The target was a T9SS type A sorting domain-containing protein from Chryseobacterium scophthalmum.

Target sequence: MILYNNPNNGNFSLKGNILEKETCTIKLYDMTGKFIHSQTLEKNKSQNIYLKEKLIRGTYMVQVNDSKNNNLANIKMIVKN

Starting antibody Fv, with heavy and light chains each numbered sequentially: VH: EVKLVESEGGLVQPGSSMKFSCTASGFTLSDYGMAWVRQVPGKGLEWVANIDEVGGSTDYLDSLKSRFIISRDNAKNILYLQMSSLKSEDTATYYCARKYGFGGFKYWGQGTTLTVSS VL: DIVMTQSQKFMSTSVGDRVSVTCKASQNINSFVAWYQQKPGQSPKALIYSASKRASGVPDRFTGSGSGTDFTLTINNVQSEDLAYFCQQYYSSKYTFGGGTKLEIK

Computed backbone of the complex, before any changes:
Amino acid sequence: MILYNNPNNGNFSLKGNILEKETCTIKLYDMTGKFIHSQTLEKNKSQNIYLKEKLIRGTYMVQVNDSKNNNLANIKMIVKN
Amino acid sequence: EVKLVESEGGLVQPGSSMKFSCTASGFTLSDYGMAWVRQVPGKGLEWVANIDEVGGSTDYLDSLKSRFIISRDNAKNILYLQMSSLKSEDTATYYCARKYGFGGFKYWGQGTTLTVSS
Amino acid sequence: DIVMTQSQKFMSTSVGDRVSVTCKASQNINSFVAWYQQKPGQSPKALIYSASKRASGVPDRFTGSGSGTDFTLTINNVQSEDLAYFCQQYYSSKYTFGGGTKLEIK
Repeated sequence: MILYNNPNNGNFSLKGNILEKETCTIKLYDMTGKFIHSQTLEKNKSQNIYLKEKLIRGTYMVQVNDSKNNNLANIKMIVKN
Repeated sequence: EVKLVESEGGLVQPGSSMKFSCTASGFTLSDYGMAWVRQVPGKGLEWVANIDEVGGSTDYLDSLKSRFIISRDNAKNILYLQMSSLKSEDTATYYCARKYGFGGFKYWGQGTTLTVSS
Repeated sequence: DIVMTQSQKFMSTSVGDRVSVTCKASQNINSFVAWYQQKPGQSPKALIYSASKRASGVPDRFTGSGSGTDFTLTINNVQSEDLAYFCQQYYSSKYTFGGGTKLEIK
């Protein structure tokens, strides 16, 4: 599972074999574990994430879950302005 | 300071119902997923239930699913556990816990003891 | 359900020692493991998440390692207050805990 670009401006993409096979979910958290954003990733579609709200510069965590709500990845994401 | 304070426990008879509340302070409850975890005296920890940030998704230990209900009131910063048809095996200390967002439980309450005895 | 096994229920040790507490998962859970400390009469305290990352405010004498099925919490410079340690998987949304390992401090 790859997140790009990293660093980014709060807009990013995900790539991985499982994303082509089943519907997954992402959740975005700040460093304290505060929930920021959730999004369903439909299989066989572009996995681009565009946030309406600007993120503060800093480190974030992207959690990716499979269709059974199992943890697939926790990815560190760096936001720069 | 993050604090989680469970309501007072008690001694109840089998078949009774009880509701615990957990008052959160030092953070906005709606920003975090929450859980209940219990511990039988002298034994390990057992996850009871979890609830997402807005209450749209809940999950339970399978054996408790028909008798226990987790809920939250984000406006009041309170988490709840409604327990019905209580059995002696439900005797435990119950902890309110805040999920670490991306894993585990960062903050735990002081615990509240439920005793179910005839 | 994913079973977390802490095979050592009790471990004898002394203040200042280095000890390793082990935890085994019944399936591959990648690195989705947390560790907790519990002192008598207190609630659990978070030590480690993601198998190896220290929670905020946790001293560096606590280190976590492992991935897949085998995980270790290493405690350097054991204190007189160090008592019980639990592992927990969060790979599944149906969380499970190890049975715990109690240190018996001499």

Every structure and outcome here was computed, with effects judged at the predicted interface, and nothing was measured.

## Candidate 1

Adding heavy Glu53→Pro + light Phe32→Ile to the starting binder was expected to weaken binding. Glu53, in CDR-H2, had rested against target Phe35, while Phe32, in CDR-L1, covered target Asn71 through Asn74. The variant could not be placed reliably, so we could not tell which mutation was responsible.

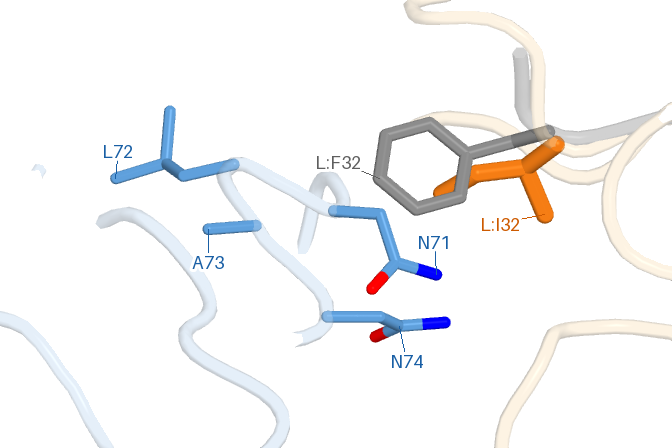
Light Phe32→Ile, laid onto the earlier pose beside target Asn71, Leu72, Ala73 and Asn74, with the old side chain gray, the new one orange and the target blue. The close-ups each come from a single predicted structure, whose polar contacts are dashed; some don't hold up in repeat predictions, and the text doesn't count them.

## Candidate 2

The predicted outcome of heavy Tyr100→Trp + light Ser93→Ala was an essentially unchanged complex. In CDR-H3, Tyr100 had no consistent contact, and tryptophan only grazed target Gly33. In CDR-L3, alanine sat more snugly against target Asn69 than serine had. We stayed with the starting design.

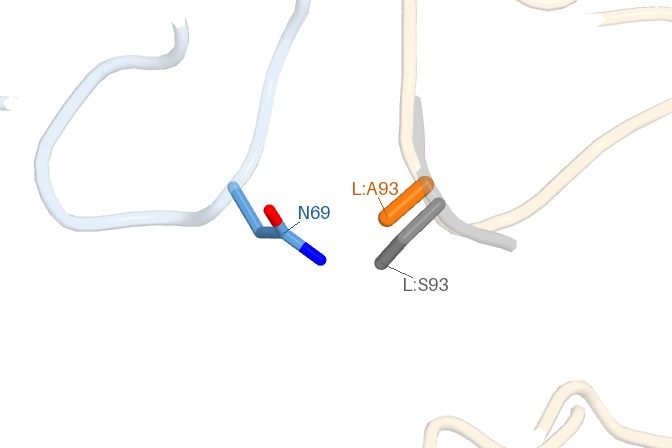
Light Ser93→Ala beside target Asn69.

## Candidate 3

For heavy Phe102→Ser + light Tyr91→Pro, the computed verdict was a severely impaired binder. Phe102, in CDR-H3, had touched target Met61 and hydrogen-bonded through its backbone to target Asn74. Tyr91, in CDR-L3, had lain against target Asn70 and Asn71, bonding backbone to backbone with the latter. No dependable pose emerged. Proline lacks an amide hydrogen and restricts the backbone, which may have upset that pairing.

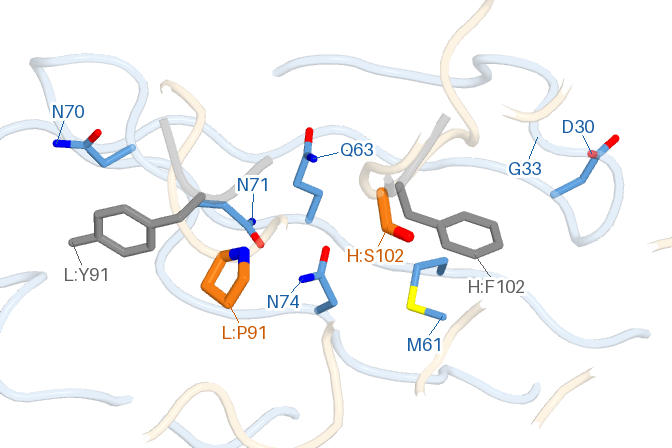
Heavy Phe102→Ser + light Tyr91→Pro near target Met61, Asn70, Asn71 and Asn74.

## Candidate 4

Adding heavy Phe102→Gln + light Phe32→Asn was expected to tighten binding. Gln102 gave up phenylalanine's contacts and, for now, found no stable replacement. Light Asn32 covered less surface than the ring had, but hydrogen-bonded to the target's Asn71 backbone and to its Asn74. Nearby, light Asn30 gained a bond to the backbone of target Leu72.

A small amide plausibly suited this polar stretch, although neither mutation was tested alone. The pair became the running best.

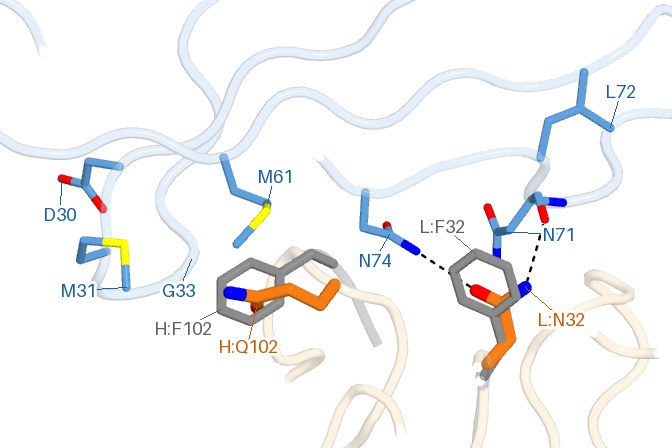
Heavy Phe102→Gln + light Phe32→Asn near target Met61, Asn71, Leu72 and Asn74.

## Candidate 5

Light Tyr91→Phe was predicted to destabilize the complex. Phenylalanine kept the packing against target Asn70 and Asn71, along with the backbone pairing. However, light Asn30 and Asn32 both lost their bonds to the target backbone. The tyrosine hydroxyl may therefore have helped position the neighboring loop indirectly.

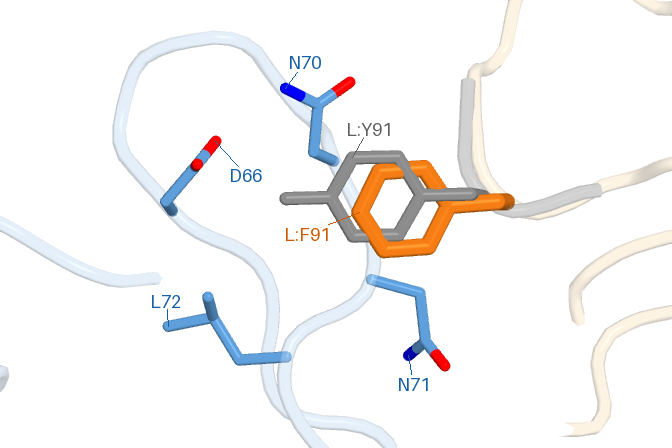
Light Tyr91→Phe beside target Asp66, Asn70, Asn71 and Leu72.

## Candidate 6

Heavy Gln102→Tyr + light Tyr91→Leu gave a much poorer binder in the model. The pair returned a ring to heavy 102 and removed the one lying against target Asn70 and Asn71. With no trustworthy pose, the cause stayed open, though the result fitted a preference for tyrosine at light 91.

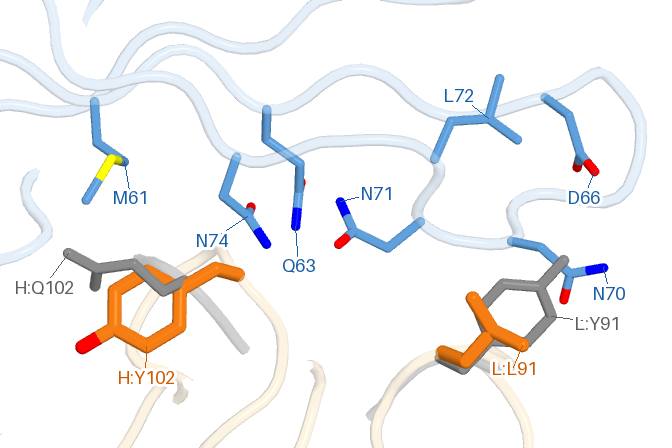
Heavy Gln102→Tyr + light Tyr91→Leu near target Met61, Gln63, Asn70 and Asn71.

## Candidate 7

Adding heavy Lys106→Asn was expected to make binding tighter. The CDR-H3 lysine had made no lasting contact, and asparagine merely brushed target Thr32, too little to explain the gain. Shedding a long, positively charged side chain may have helped the loop settle. This mutation joined the running best.

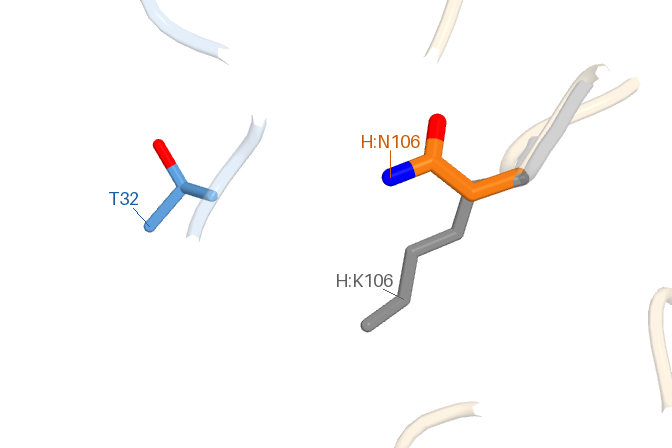
Heavy Lys106→Asn beside target Thr32.

## Candidate 8

The predicted outcome of light Lys53→Trp + light Ser93→Lys was a more stable complex. Lys53, in CDR-L2, had no regular partner, whereas tryptophan spread across target Met61, Asn74, Ile75 and Lys76. Its broad ring was a plausible match for the nonpolar parts of these strand residues.

Lys93 turned a glancing contact with target Asn69 into packing and a hydrogen bond to its backbone. Heavy Tyr100 lost a bond it had by then formed to the target's Met31 backbone. Both mutations entered the running best, with their separate contributions unknown.

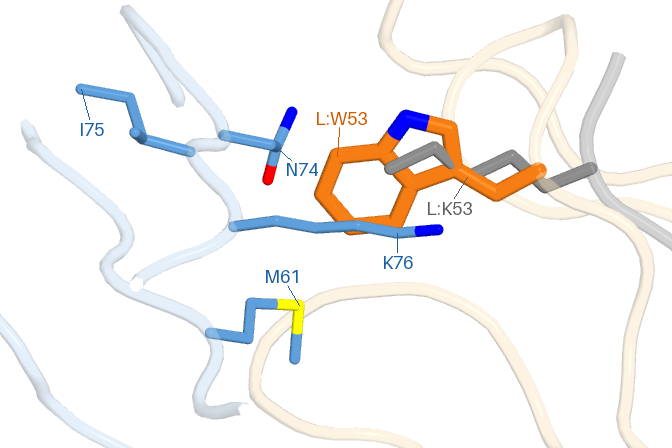
Light Lys53→Trp against target Met61, Asn74, Ile75 and Lys76.

## Candidate 9

For heavy Gly101→Asp + light Tyr90→Asp, the computed verdict was an impaired binder. Gly101, in CDR-H3, had skimmed target Tyr29, Gly33, Met61 and Gln63. Aspartate pressed against Tyr29 and Gln63 and hydrogen-bonded to the latter, but heavy Tyr100 lost its packing on target Thr32, Gly33 and Met61. In CDR-L3, Tyr90 had lightly touched target Gln63, Asn71 and Asn74, and aspartate reached only Asn71. The losses apparently outweighed the new bond.

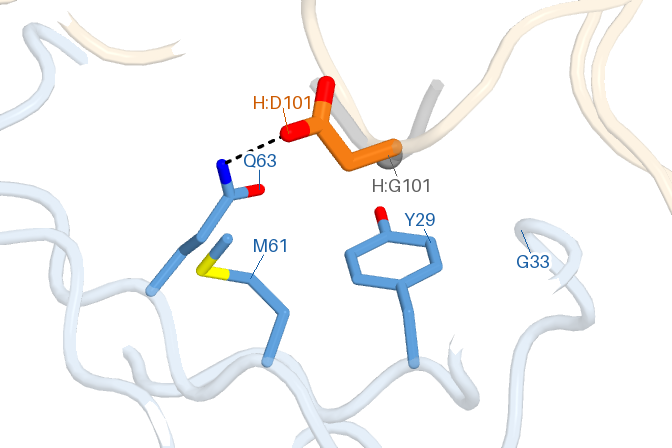
Heavy Gly101→Asp among target Tyr29, Gly33, Met61 and Gln63.

## Candidate 10

Adding heavy Tyr32→Glu was expected to weaken binding greatly. This CDR-H1 tyrosine had hydrogen-bonded to target Thr32 and lain along the loop from Thr32 to Lys34. Glutamate scarcely reached target Gly33 and Lys34, and formed no salt bridge with that lysine.

Heavy Asp31 also lost its backbone bond to target Phe35, heavy Glu53 its packing there, and heavy Gln102 its acquired contact with target Tyr29. The ring seemed to support this whole side of the interface.

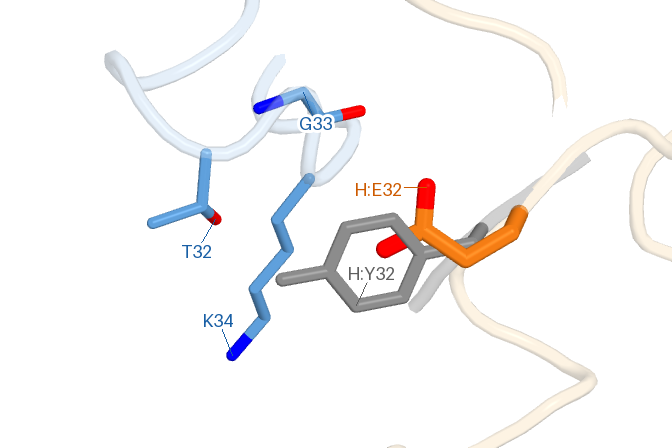
Heavy Tyr32→Glu beside target Thr32, Gly33 and Lys34.

## Candidate 11

Heavy Gly101→Tyr + light Ser92→Asn was predicted to destabilize the complex sharply. The new ring packed against target Tyr29, Met61, Gln63 and Asn74, and heavy Tyr100 regained its bond to the target's Met31 backbone. Light 92, in CDR-L3, only grazed target Asn70 either way. The contacts did not explain the decline, though strain from replacing glycine was one possibility.

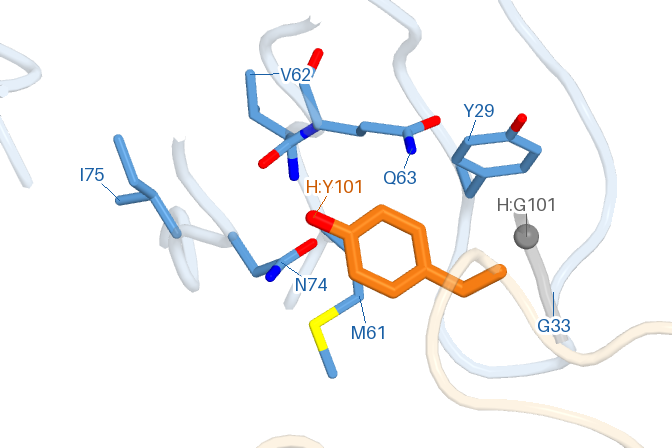
Heavy Gly101→Tyr near target Tyr29, Met61, Gln63 and Asn74.

## Candidate 12

Heavy Tyr100→Thr produced a severely impaired binder in the model. Tyr100 now nestled against target Met31, Thr32, Gly33 and Met61, while the short threonine just reached Gly33. Heavy Gln102 also lost its packing on target Lys27 and Tyr29 and its backbone bond to target Gln63. A large ring probably both covered the methionines and braced CDR-H3.

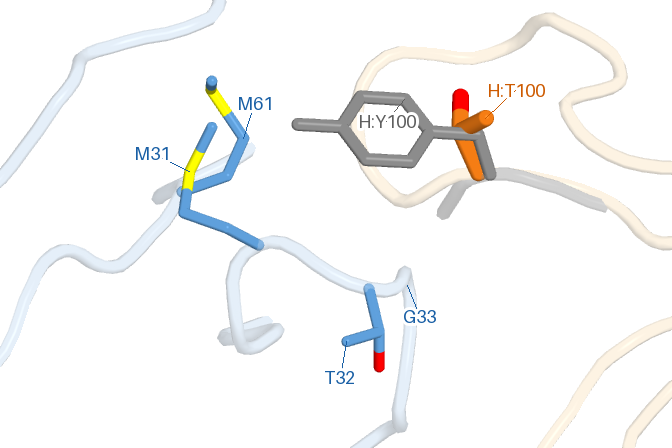
Heavy Tyr100→Thr beside target Met31, Thr32, Gly33 and Met61.

## Candidate 13

Adding heavy Gly101→Glu + light Ser50→Phe was expected to make binding far weaker. Both small residues had sat at the target's surface, with Ser50, in CDR-L2, brushing target Asn74. Crowding by the larger replacements was conceivable, but the pose was too uncertain to show it.

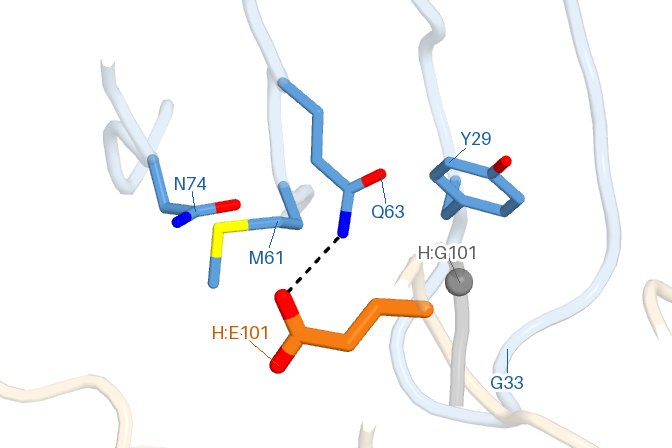
Heavy Gly101→Glu near target Tyr29, Gly33, Met61, Gln63 and Asn74.

## Candidate 14

The predicted outcome of light Asn32→His + light Tyr90→Lys was a much less stable complex. Histidine preserved the bonds to target Asn71 and Asn74 and added packing on target Ala73. Lys90 kept tyrosine's faint contacts, and heavy Tyr100 recovered its bond to the target's Met31 backbone. None of this accounted for the drop, although placing a charge at light 90 may have been costly.

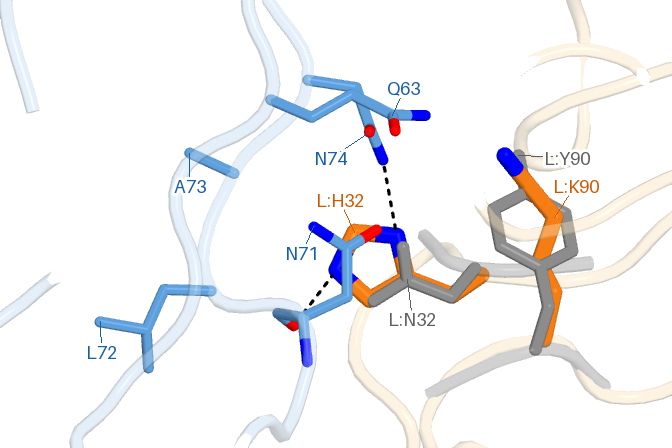
Light Asn32→His + light Tyr90→Lys near target Gln63, Asn71, Ala73 and Asn74.

## Candidate 15

For heavy Tyr32→Leu, the computed verdict was an impaired binder. Leucine still packed on target Gly33 and Lys34, but lost both the packing and the hydrogen bond at target Thr32. The penalty was milder than with glutamate, suggesting that nonpolar bulk did part of tyrosine's job.

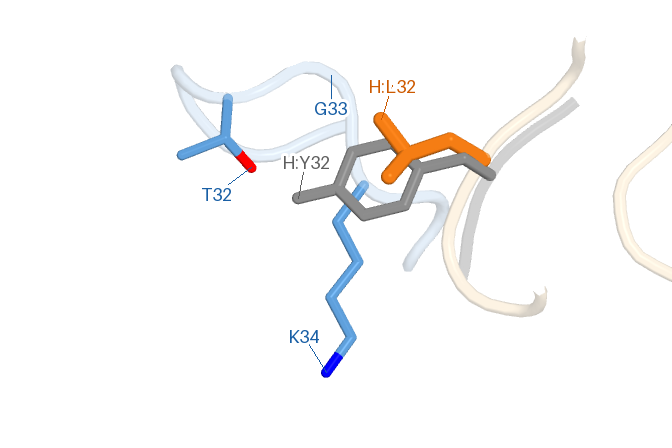
Heavy Tyr32→Leu beside target Thr32, Gly33 and Lys34.

## Candidate 16

Adding heavy Tyr100→His + heavy Gly101→Met was expected to weaken binding substantially. Histidine held none of tyrosine's contacts, while methionine settled against target Tyr29, Met31, Gly33 and Met61. Heavy Gln102 gained target Met61 but lost target Lys27. Heavy Tyr32 stopped packing on target Thr32, and the salt bridge from heavy Asp31 to target Lys34 disappeared. Covering a similar patch from the next position apparently did not compensate.

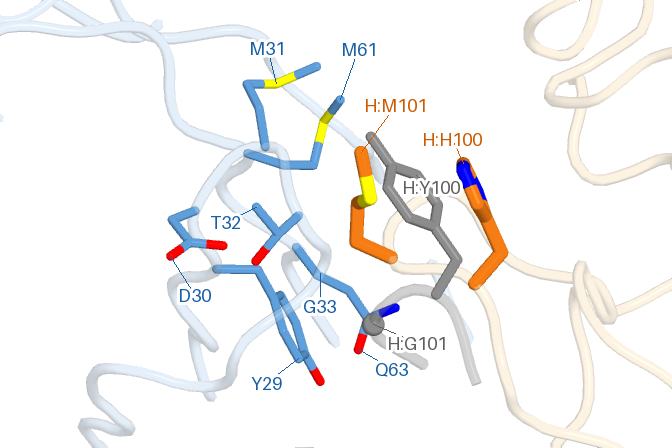
Heavy Tyr100→His + heavy Gly101→Met near target Tyr29, Met31, Gly33 and Met61.

## Candidate 17

Heavy Asp31→Glu + heavy Gly101→Ser was predicted to destabilize the complex greatly. In CDR-H1, glutamate retained the packing and salt bridge with target Lys34 and the backbone bond to target Phe35. Serine added packing on target Tyr29 and a hydrogen bond to target Gln63. The contacts again offered no explanation, but even a small side chain at heavy 101 might have disturbed the loop.

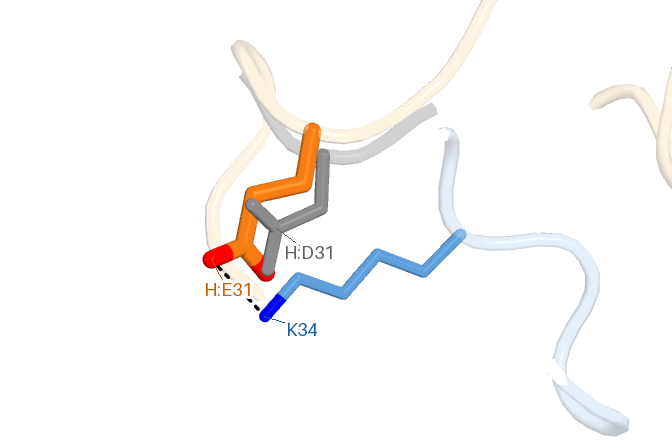
Heavy Asp31→Glu beside target Lys34.

## What the predictions favored

Candidate 8 was the overall best, with a confidently modelled interface and far better predicted binding than the start. It carried heavy Phe102→Gln + heavy Lys106→Asn + light Phe32→Asn + light Lys53→Trp + light Ser93→Lys.

Final sequence: VH: EVKLVESEGGLVQPGSSMKFSCTASGFTLSDYGMAWVRQVPGKGLEWVANIDEVGGSTDYLDSLKSRFIISRDNAKNILYLQMSSLKSEDTATYYCARKYGQGGFNYWGQGTTLTVSS VL: DIVMTQSQKFMSTSVGDRVSVTCKASQNINSNVAWYQQKPGQSPKALIYSASWRASGVPDRFTGSGSGTDFTLTINNVQSEDLAYFCQQYYSKKYTFGGGTKLEIK

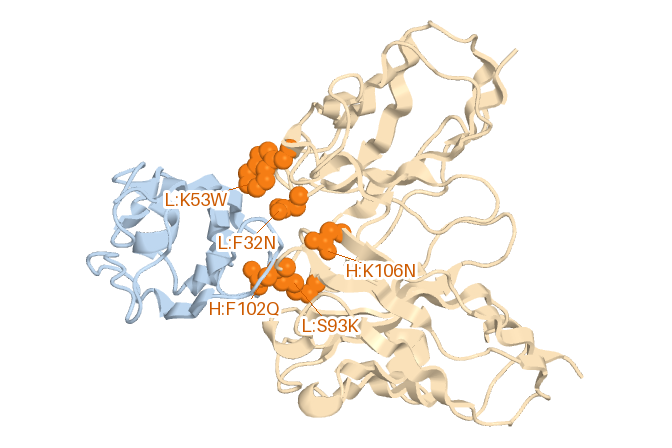
The final complex, with the target pale blue, the binder pale orange and the side chains changed from the start as orange spheres.

Around the target's Met31–Phe35 loop, the predictions favored aromatic cover from heavy Tyr32 and Tyr100, with acidic heavy Asp31 facing target Lys34 and heavy Glu53 against target Phe35. Heavy Arg98 and, in the final model, heavy Asn106 both bonded to the target's Thr32 backbone.

On the strands, they favored light Trp53 over target Met61 and Asn74–Lys76, and a polar amide at heavy 102. That glutamine ultimately packed on target Lys27, Tyr29 and Gln63 and hydrogen-bonded to target Gln63 and Asn65. Along target Asn69–Asn74, they favored hydrogen-bonding partners in light Asn30, Asn32 and Lys93, alongside light Tyr91 with its hydroxyl intact.

The changes to avoid were shrinking heavy Tyr32 or Tyr100 and replacing light Tyr91. Charges at light 90 and side chains of any kind at heavy 101 also looked unfavorable, although these always came with a second mutation. Glycine at heavy 101 remained the safest choice, even when its replacements made more contacts.